Mutating a minibinder against ribosomal protein L18e

The target is 50S ribosomal protein L18e from an uncultured archaeon.

Target sequence: MVNMMADKKQASKTSPFWKRVDELLSRSTRQKKTGVNLSRLDGLTQANQSVVVCSKVLGTGALTHALTVAAPKFSATAAASISKTGGKVVELDKLRASNPTGKDLIILI

Starting binder: QNEEDDEDYEFEFQMRIGDYPIITRLPGNPSPEVMRRMAREMEKWERENPGKIPSVAEMRRIFRRVQREYNREERRRRKLGLPPLQQ

Backbone model:
């Protein structure tokens, strides 16, 4: 099932993409979500995708391809595994600064 | 039909891969009917690609095709004097 909402692009301080990320991060904290492990990330994603995960990335499992992953928290094992697979661990604030509109990013909830 | 400045608009696109909702933003200003057609195409994608997230480029390409087909049908109906497609 898919859901779509359109709006006009506007010159604002915070893009709609990052406002949505902020809302999802607040919701994740309130609902005490346990996070997303590497096996789940591996099964959902394809090589060289850039994804924003709105919960902690957990080190259980393994990756078989390179990913650029931004998240609020990573376990030490998860960060190491992402790097070892040729991917990249990115801080959310840094990604927001370099990609303020969120172009070509996918949010994993 | 009003086609001006779709490059000035973007929309939030959300779909579910198994139990995982994903969200991205795509350029465009789809009508409700274009949105319904996009939803059907992405449900087909999900059936054909279980457990995988389409790339943003793939989603953009599919949306552009859906929008073009809708626009072509609207132009054809106008030329024939038929009622416009349902919004």
């Amino acid at each position: 099932m898919v859901n779509m909402m359109a709006d006009k692009k506007q010159a604002s301080k915070t893009s709609p993409f990052w406002k949505r990320v902020d809302e999802l991060l607040s919701r994740s904290t309130r609902q005490k979500k346990t996070g997303v492990n590497l096996s789940r990330l591996d099964g959902l994603t394809q090589a060289n995708q850039s994804v924003v995960v709105c919960s902690k990335v957990l080190g259980t499992g393994a990756l078989t391809h390179a990913l650029t992953v931004a998240a609020p928290k990573f376990s030490a094992t998860a960060a190491a595994s992402i790097s070892k697979t040729g991917g990249k661990v990115v801080e959310l604030d840094k990604l927001r600064a370099s990609n303020p509109t969120g172009k070509d990013l996918i949010i994993l909830i | 039909q009003n086609e001006e400045d779709d490059e000035d608009y973007e929309f939030e696109f959300q779909m579910r891969i198994g139990d995982y909702p994903i969200i991205t933003r795509l350029p465009g200003n789809p009508s409700p009917e274009v949105m319904r057609r996009m939803a059907r195409e992405m449900e087909k994608w999900e059936r054909e690609n279980p457990g995988k997230i389409p790339s943003v480029a793939e989603m953009r390409r599919i949306f552009r095709r859906v929008q073009r087909e809708y626009n072509r049908e609207e132009r054809r109906r106008r030329k024939l004097g038929l009622p416009p497609l349902q919004q």

All structures and binding outcomes here come from computation, not from experiment.

Round 1 makes p.Arg25Phe in the binder's second strand, and the result is superior by the score. Arg25 forms a salt bridge with target Asp7 and lies against target Pro16 and Phe17. Phenylalanine gives up the bridge, keeps the other contacts and adds target Arg20. An aromatic ring probably suits this largely nonpolar helical patch better than a charge does. This design becomes the parent, the running best on which further mutations are made.

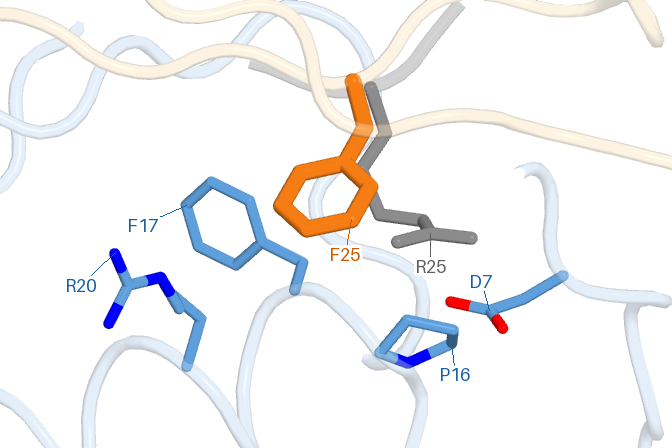
The p.Arg25Phe site with target Asp7, Pro16, Phe17 and Arg20, showing the old side chain in gray, the new one in orange and target residues in blue. Each close-up shows one of several predicted models, with close polar atoms joined by dashes; only those that persist from model to model count as bonds in the text.

Round 2, p.Ile23Tyr, is far inferior by the score. Binder Ile23 pairs its backbone with target Ile107 and rests against Ile107 and Ile109. Tyrosine retains all this and also reaches target Leu24, so lost contacts do not explain the drop. A bulky ring with a polar tip may fit poorly among these aliphatic side chains.

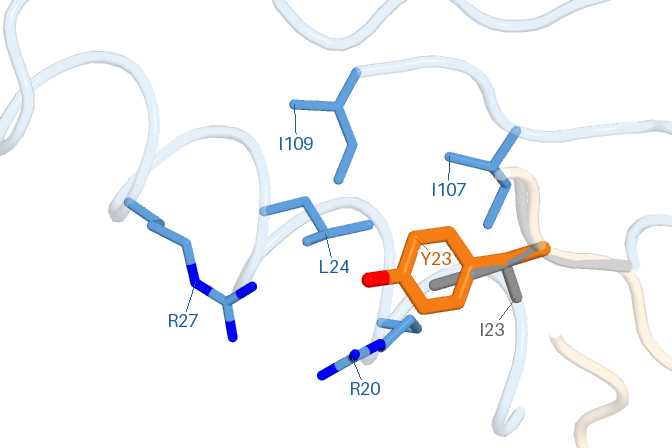
The p.Ile23Tyr mutation near target Leu24, Ile107 and Ile109.

Round 3 combines p.Phe25Met, p.Lys52Leu and p.Ile53Glu and comes out far inferior, with no reliable binding mode predicted. The ring at binder position 25 is gone, while the replaced Lys52 only grazes target Gly43. Binder Ile53 nestles against target Leu44 and Ile106, an unwelcoming place for a carboxylate. That is a plausible cause, but the mutations cannot be separated.

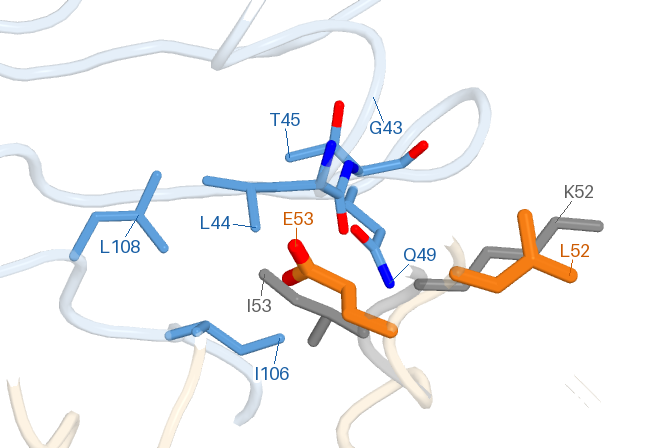
The p.Ile53Glu and p.Lys52Leu mutations laid onto the parent's pose, near target Gly43, Leu44 and Ile106.

In round 4, p.Glu12Leu alone is far inferior by the score, and the complex can no longer be modelled with confidence. Glu12, in the binder's first strand, lies against target Arg20 and forms a salt bridge with it. Leucine offers the arginine no countercharge, which suggests that this pairing helps hold the binder in place.

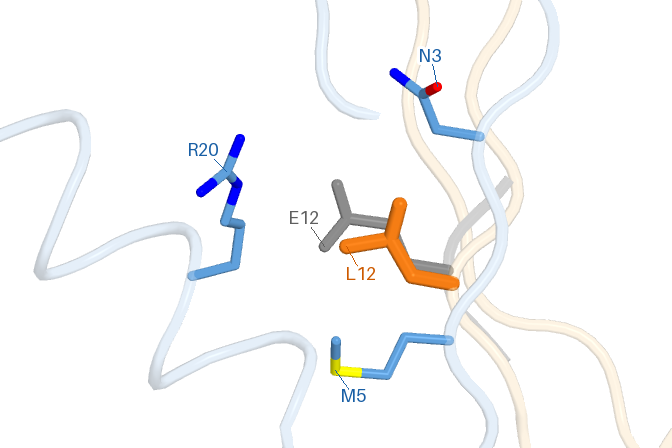
The p.Glu12Leu mutation beside target Asn3, Met5 and Arg20.

Round 5 brings p.Glu12Tyr, p.Met15Ile and p.Met59Phe, a far inferior set that leaves the binder's placement uncertain. In the parent, Met15 has no consistent target contact and Met59 just brushes target Ile106. Losing the charge opposite target Arg20 could be enough, given round 4, although the other mutations may contribute.

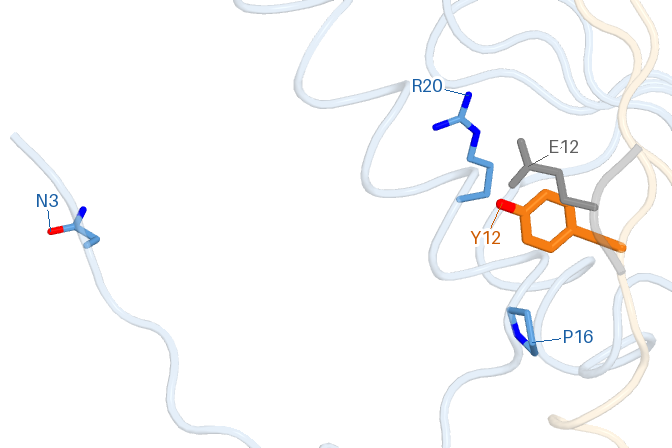
The p.Glu12Tyr mutation near target Asn3, Pro16 and Arg20.

With p.Tyr20Phe, p.Pro54Tyr and p.Met59Phe, round 6 is far inferior by the score. Binder Tyr20 touches target Arg40, Leu44, Leu108 and Ile109 and hydrogen bonds to the Ile109 backbone. Phenylalanine, lacking the hydroxyl, keeps only Arg40 and Leu44. The light contacts at binder positions 54 and 59 also vanish. The binder shifts, gaining contacts with target Lys103 but losing backbone pairing with target Asp7 and Lys9. The hydroxyl may be an anchor, though it is not tested alone.

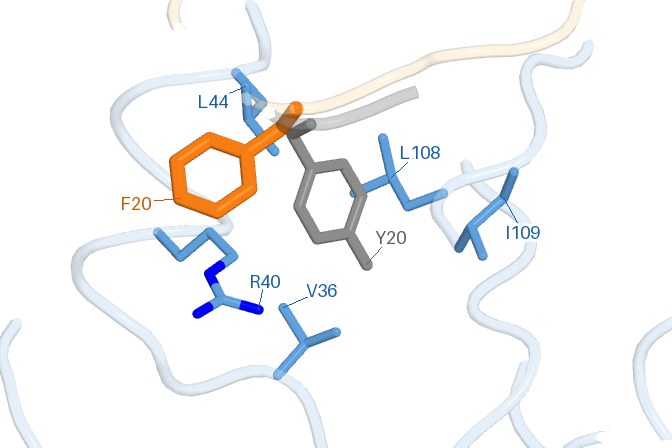
The p.Tyr20Phe mutation among target Arg40, Leu44, Leu108 and Ile109.

Round 7 tries p.Glu10Asp, p.Phe25Trp and p.Val56Glu, and the variant is far inferior, without a dependable pose. Binder Glu10 pairs with the target Asp7 backbone and touches Lys9 and Pro16, which a shorter side chain might not reach. Tryptophan may crowd the patch that suits Phe25. Binder Val56 sits against target Asp104 and Ile106, so glutamate there would face a like charge and a nonpolar surface. Any of these could be responsible.

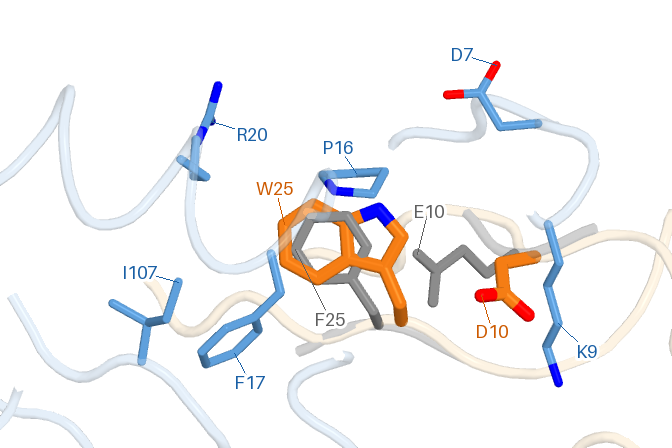
The p.Phe25Trp and p.Glu10Asp mutations with target Asp7, Lys9, Pro16, Phe17 and Arg20.

For round 8, p.Phe11Pro, p.Ile23Phe and p.Met35Pro together prove far inferior, and no convincing complex emerges. Binder Phe11 and Met35 touch target Ala6 and Met4, respectively. Proline lacks a backbone NH and could disrupt both the strand and the helix that hold them. Position 23 also receives a ring again, facing target Ile107 and Ile109, so the blame cannot be assigned.

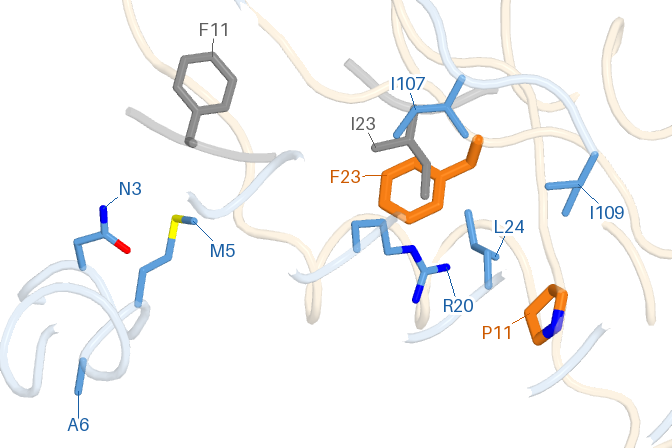
The p.Ile23Phe and p.Phe11Pro mutations near target Ala6, Ile107 and Ile109.

Round 9, p.Phe11Trp, is inferior by the score. The larger ring loses phenylalanine's contact with target Ala6, and the binder moves. Its Tyr9 trades target Lys8 for Lys103, and its Asp8 and Glu10 lose their backbone hydrogen bonds to target Lys9 and Asp7. Tryptophan seems to fit poorly beside this paired stretch of backbone.

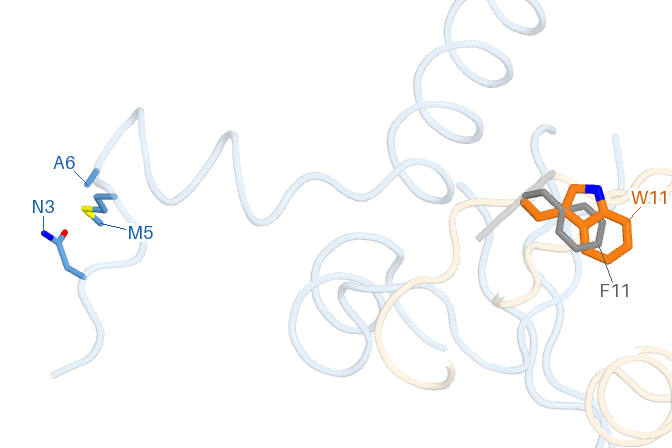
The p.Phe11Trp mutation beside target Asn3, Met5 and Ala6.

Round 10 introduces p.Tyr9Glu, p.Asn29Lys and p.Val56Ile and scores about level with the parent, which is retained. Binder position 9 loses target Asp7 and Lys8, position 29 loses target Ala6, and backbone pairing in that region falls away. Ile56 keeps valine's contacts with target Asp104 and Ile106. Meanwhile binder Lys52 gains hydrogen bonds to the backbone of target Asp42 and Thr45, so gains and losses may cancel.

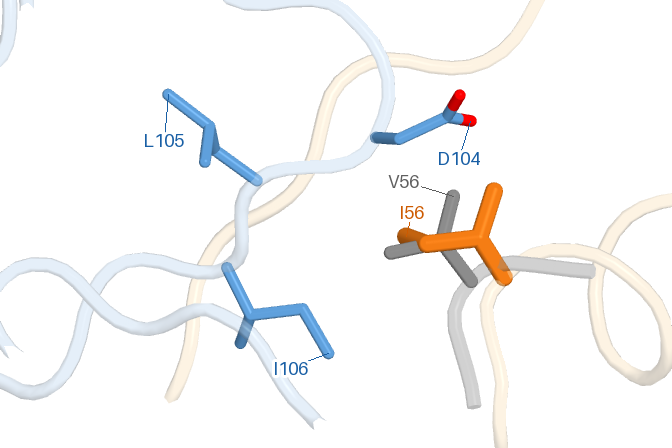
The p.Val56Ile mutation by target Asp104, Leu105 and Ile106.

Round 11 makes p.Ala39Leu, p.Trp45His and p.Arg60Lys, and the combination is superior by the score. Positions 39 and 45, in the binder's second helix, have no stable target contact before or after. Lys60 preserves the salt bridge that arginine makes with target Asp104. The visible gain is at binder Lys52, which now rests on target Gly43 and hydrogen bonds to the Asp42 and Thr45 backbone. The mutations may help that loop settle, but none can be credited individually. All three pass into the new parent.

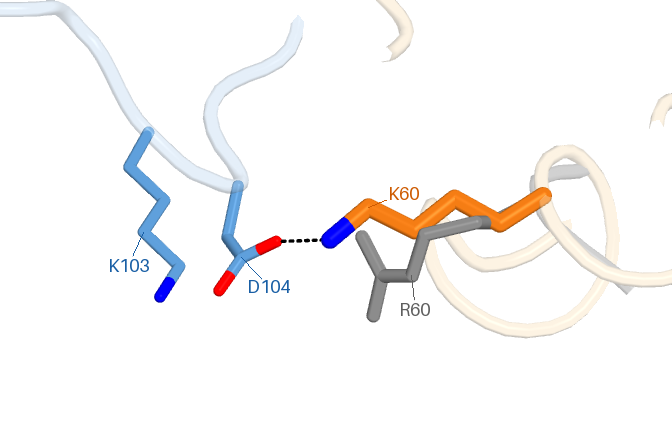
The p.Arg60Lys mutation next to target Lys103 and Asp104.

In round 12, p.Pro21Thr, p.Lys60Arg and p.Lys79Arg leave the score essentially unchanged and are not kept. Binder Thr21 matches proline's backbone pairing and packing with target Ile109, Arg60 still bridges to target Asp104, and position 79 remains without a steady contact. Either positive residue appears workable at binder position 60.

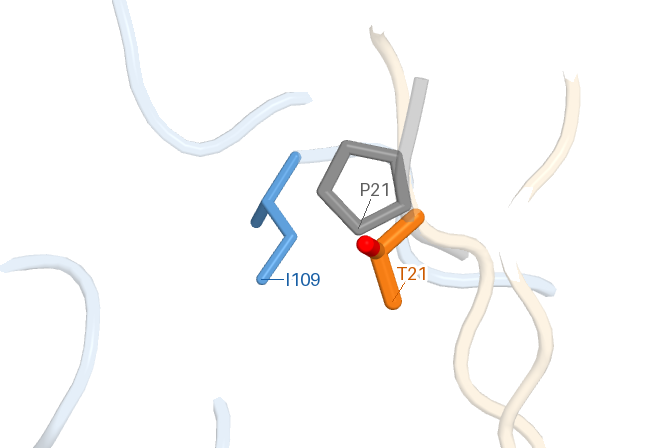
The p.Pro21Thr mutation against target Ile109.

Round 13 combines p.Phe11Met, p.Glu12Asp and p.Ser55Arg, giving a far inferior design with no trustworthy placement. It replaces the ring that touches target Ala6 and a loop serine that skims target Gln49. Aspartate keeps the charge at binder position 12 but may be too short to engage target Arg20 as glutamate does. With the accompanying mutations, that remains a guess.

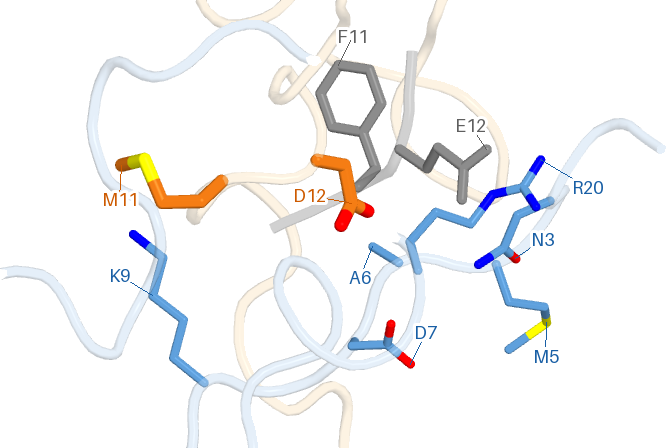
The p.Glu12Asp and p.Phe11Met mutations laid onto the parent's pose, near target Met5, Ala6 and Arg20.

Round 14 is the reversion p.Phe25Arg, which is far inferior by the score. Arginine recovers its salt bridge to target Asp7 and still touches Pro16 and Phe17, but the Arg20 contact goes, and binder Glu10 loses target Pro16. As in round 1, the ring appears to be worth more than the bridge. Placing a positive charge near target Arg20 may carry a cost as well.

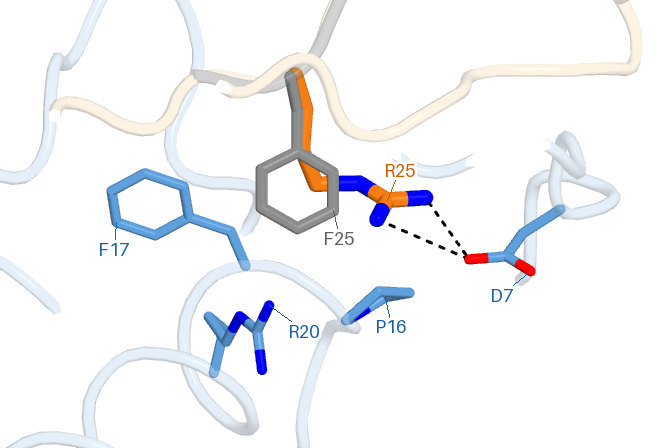
The p.Phe25Arg mutation with target Asp7, Pro16, Phe17 and Arg20.

Round 15 applies p.Ile23Tyr to the current parent, and the outcome is far inferior. Tyrosine keeps isoleucine's contacts with target Arg20, Ile107 and Ile109 and adds Leu24. However, binder Tyr20 loses its packing against target Leu108 and Ile109, despite gaining a hydrogen bond to Arg40, and binder Pro21 loses its packing against Ile109. The ring may be disturbing its neighbors along the strand.

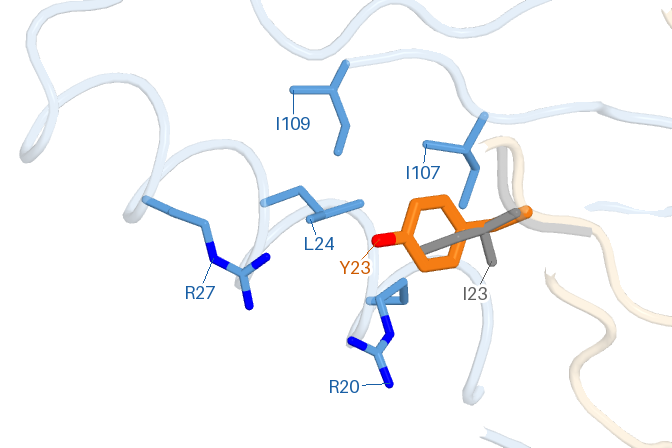
The p.Ile23Tyr mutation among target Arg20, Leu24, Ile107 and Ile109.

Round 16, p.Lys52Met, is inferior by the score. Binder Lys52 hydrogen bonds to the backbone of target Asp42 and Thr45 and touches Gly43 and Gln46, whereas methionine keeps only Gln46. It has a similar length but no amino group, so it probably cannot satisfy the carbonyls at the end of this target helix.

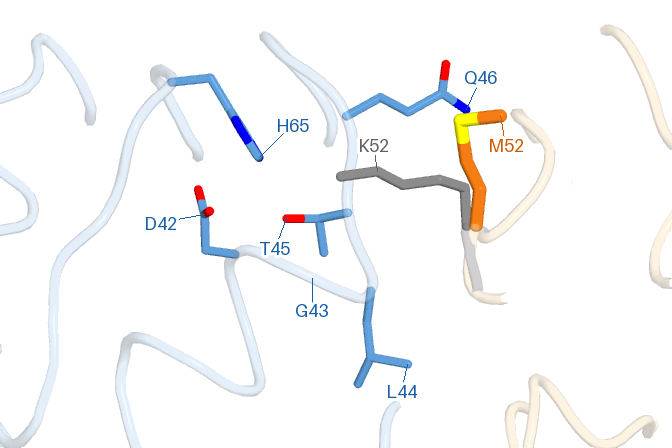
The p.Lys52Met mutation near target Asp42, Gly43, Thr45 and Gln46.

The best design overall is the one from round 11, carrying p.Arg25Phe, p.Ala39Leu, p.Trp45His and p.Arg60Lys. It is far superior to the starting binder by the score, and its interface is predicted with confidence.

Final binder: QNEEDDEDYEFEFQMRIGDYPIITFLPGNPSPEVMRRMLREMEKHERENPGKIPSVAEMKRIFRRVQREYNREERRRRKLGLPPLQQ

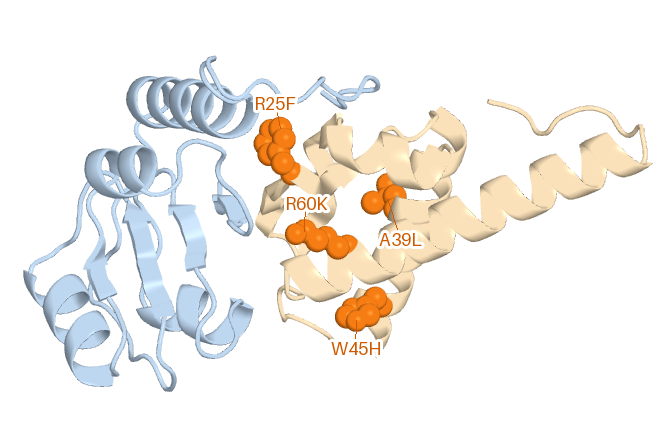
The whole final complex, with the target in pale blue, the binder in pale orange and side chains that differ from the start as orange spheres.

The predictions favor a binder that pairs its backbone with both ends of the target, around Asp7 to Lys9 and Leu105 to Ile109. Single mutations give the clearest side-chain preferences: phenylalanine at binder position 25 against target Pro16, Phe17 and Arg20, glutamate at 12 opposite target Arg20, and isoleucine at 23 against target Ile107 and Ile109. They also favor phenylalanine at 11 beside target Ala6 and lysine at 52 for the backbone of target Asp42 and Thr45.

With less certainty, the models favor keeping binder Tyr20 for its hydrogen bond to target Ile109, aliphatic residues at 53 and 56 against target Ile106, and a positive charge at 60 for target Asp104. They argue against arginine at binder position 25, tyrosine at 23, tryptophan at 11, and removing the charge at 12 or 52. Acids facing target Ile106 and prolines at binder positions 11 and 35 also look risky, though these appear only alongside other mutations.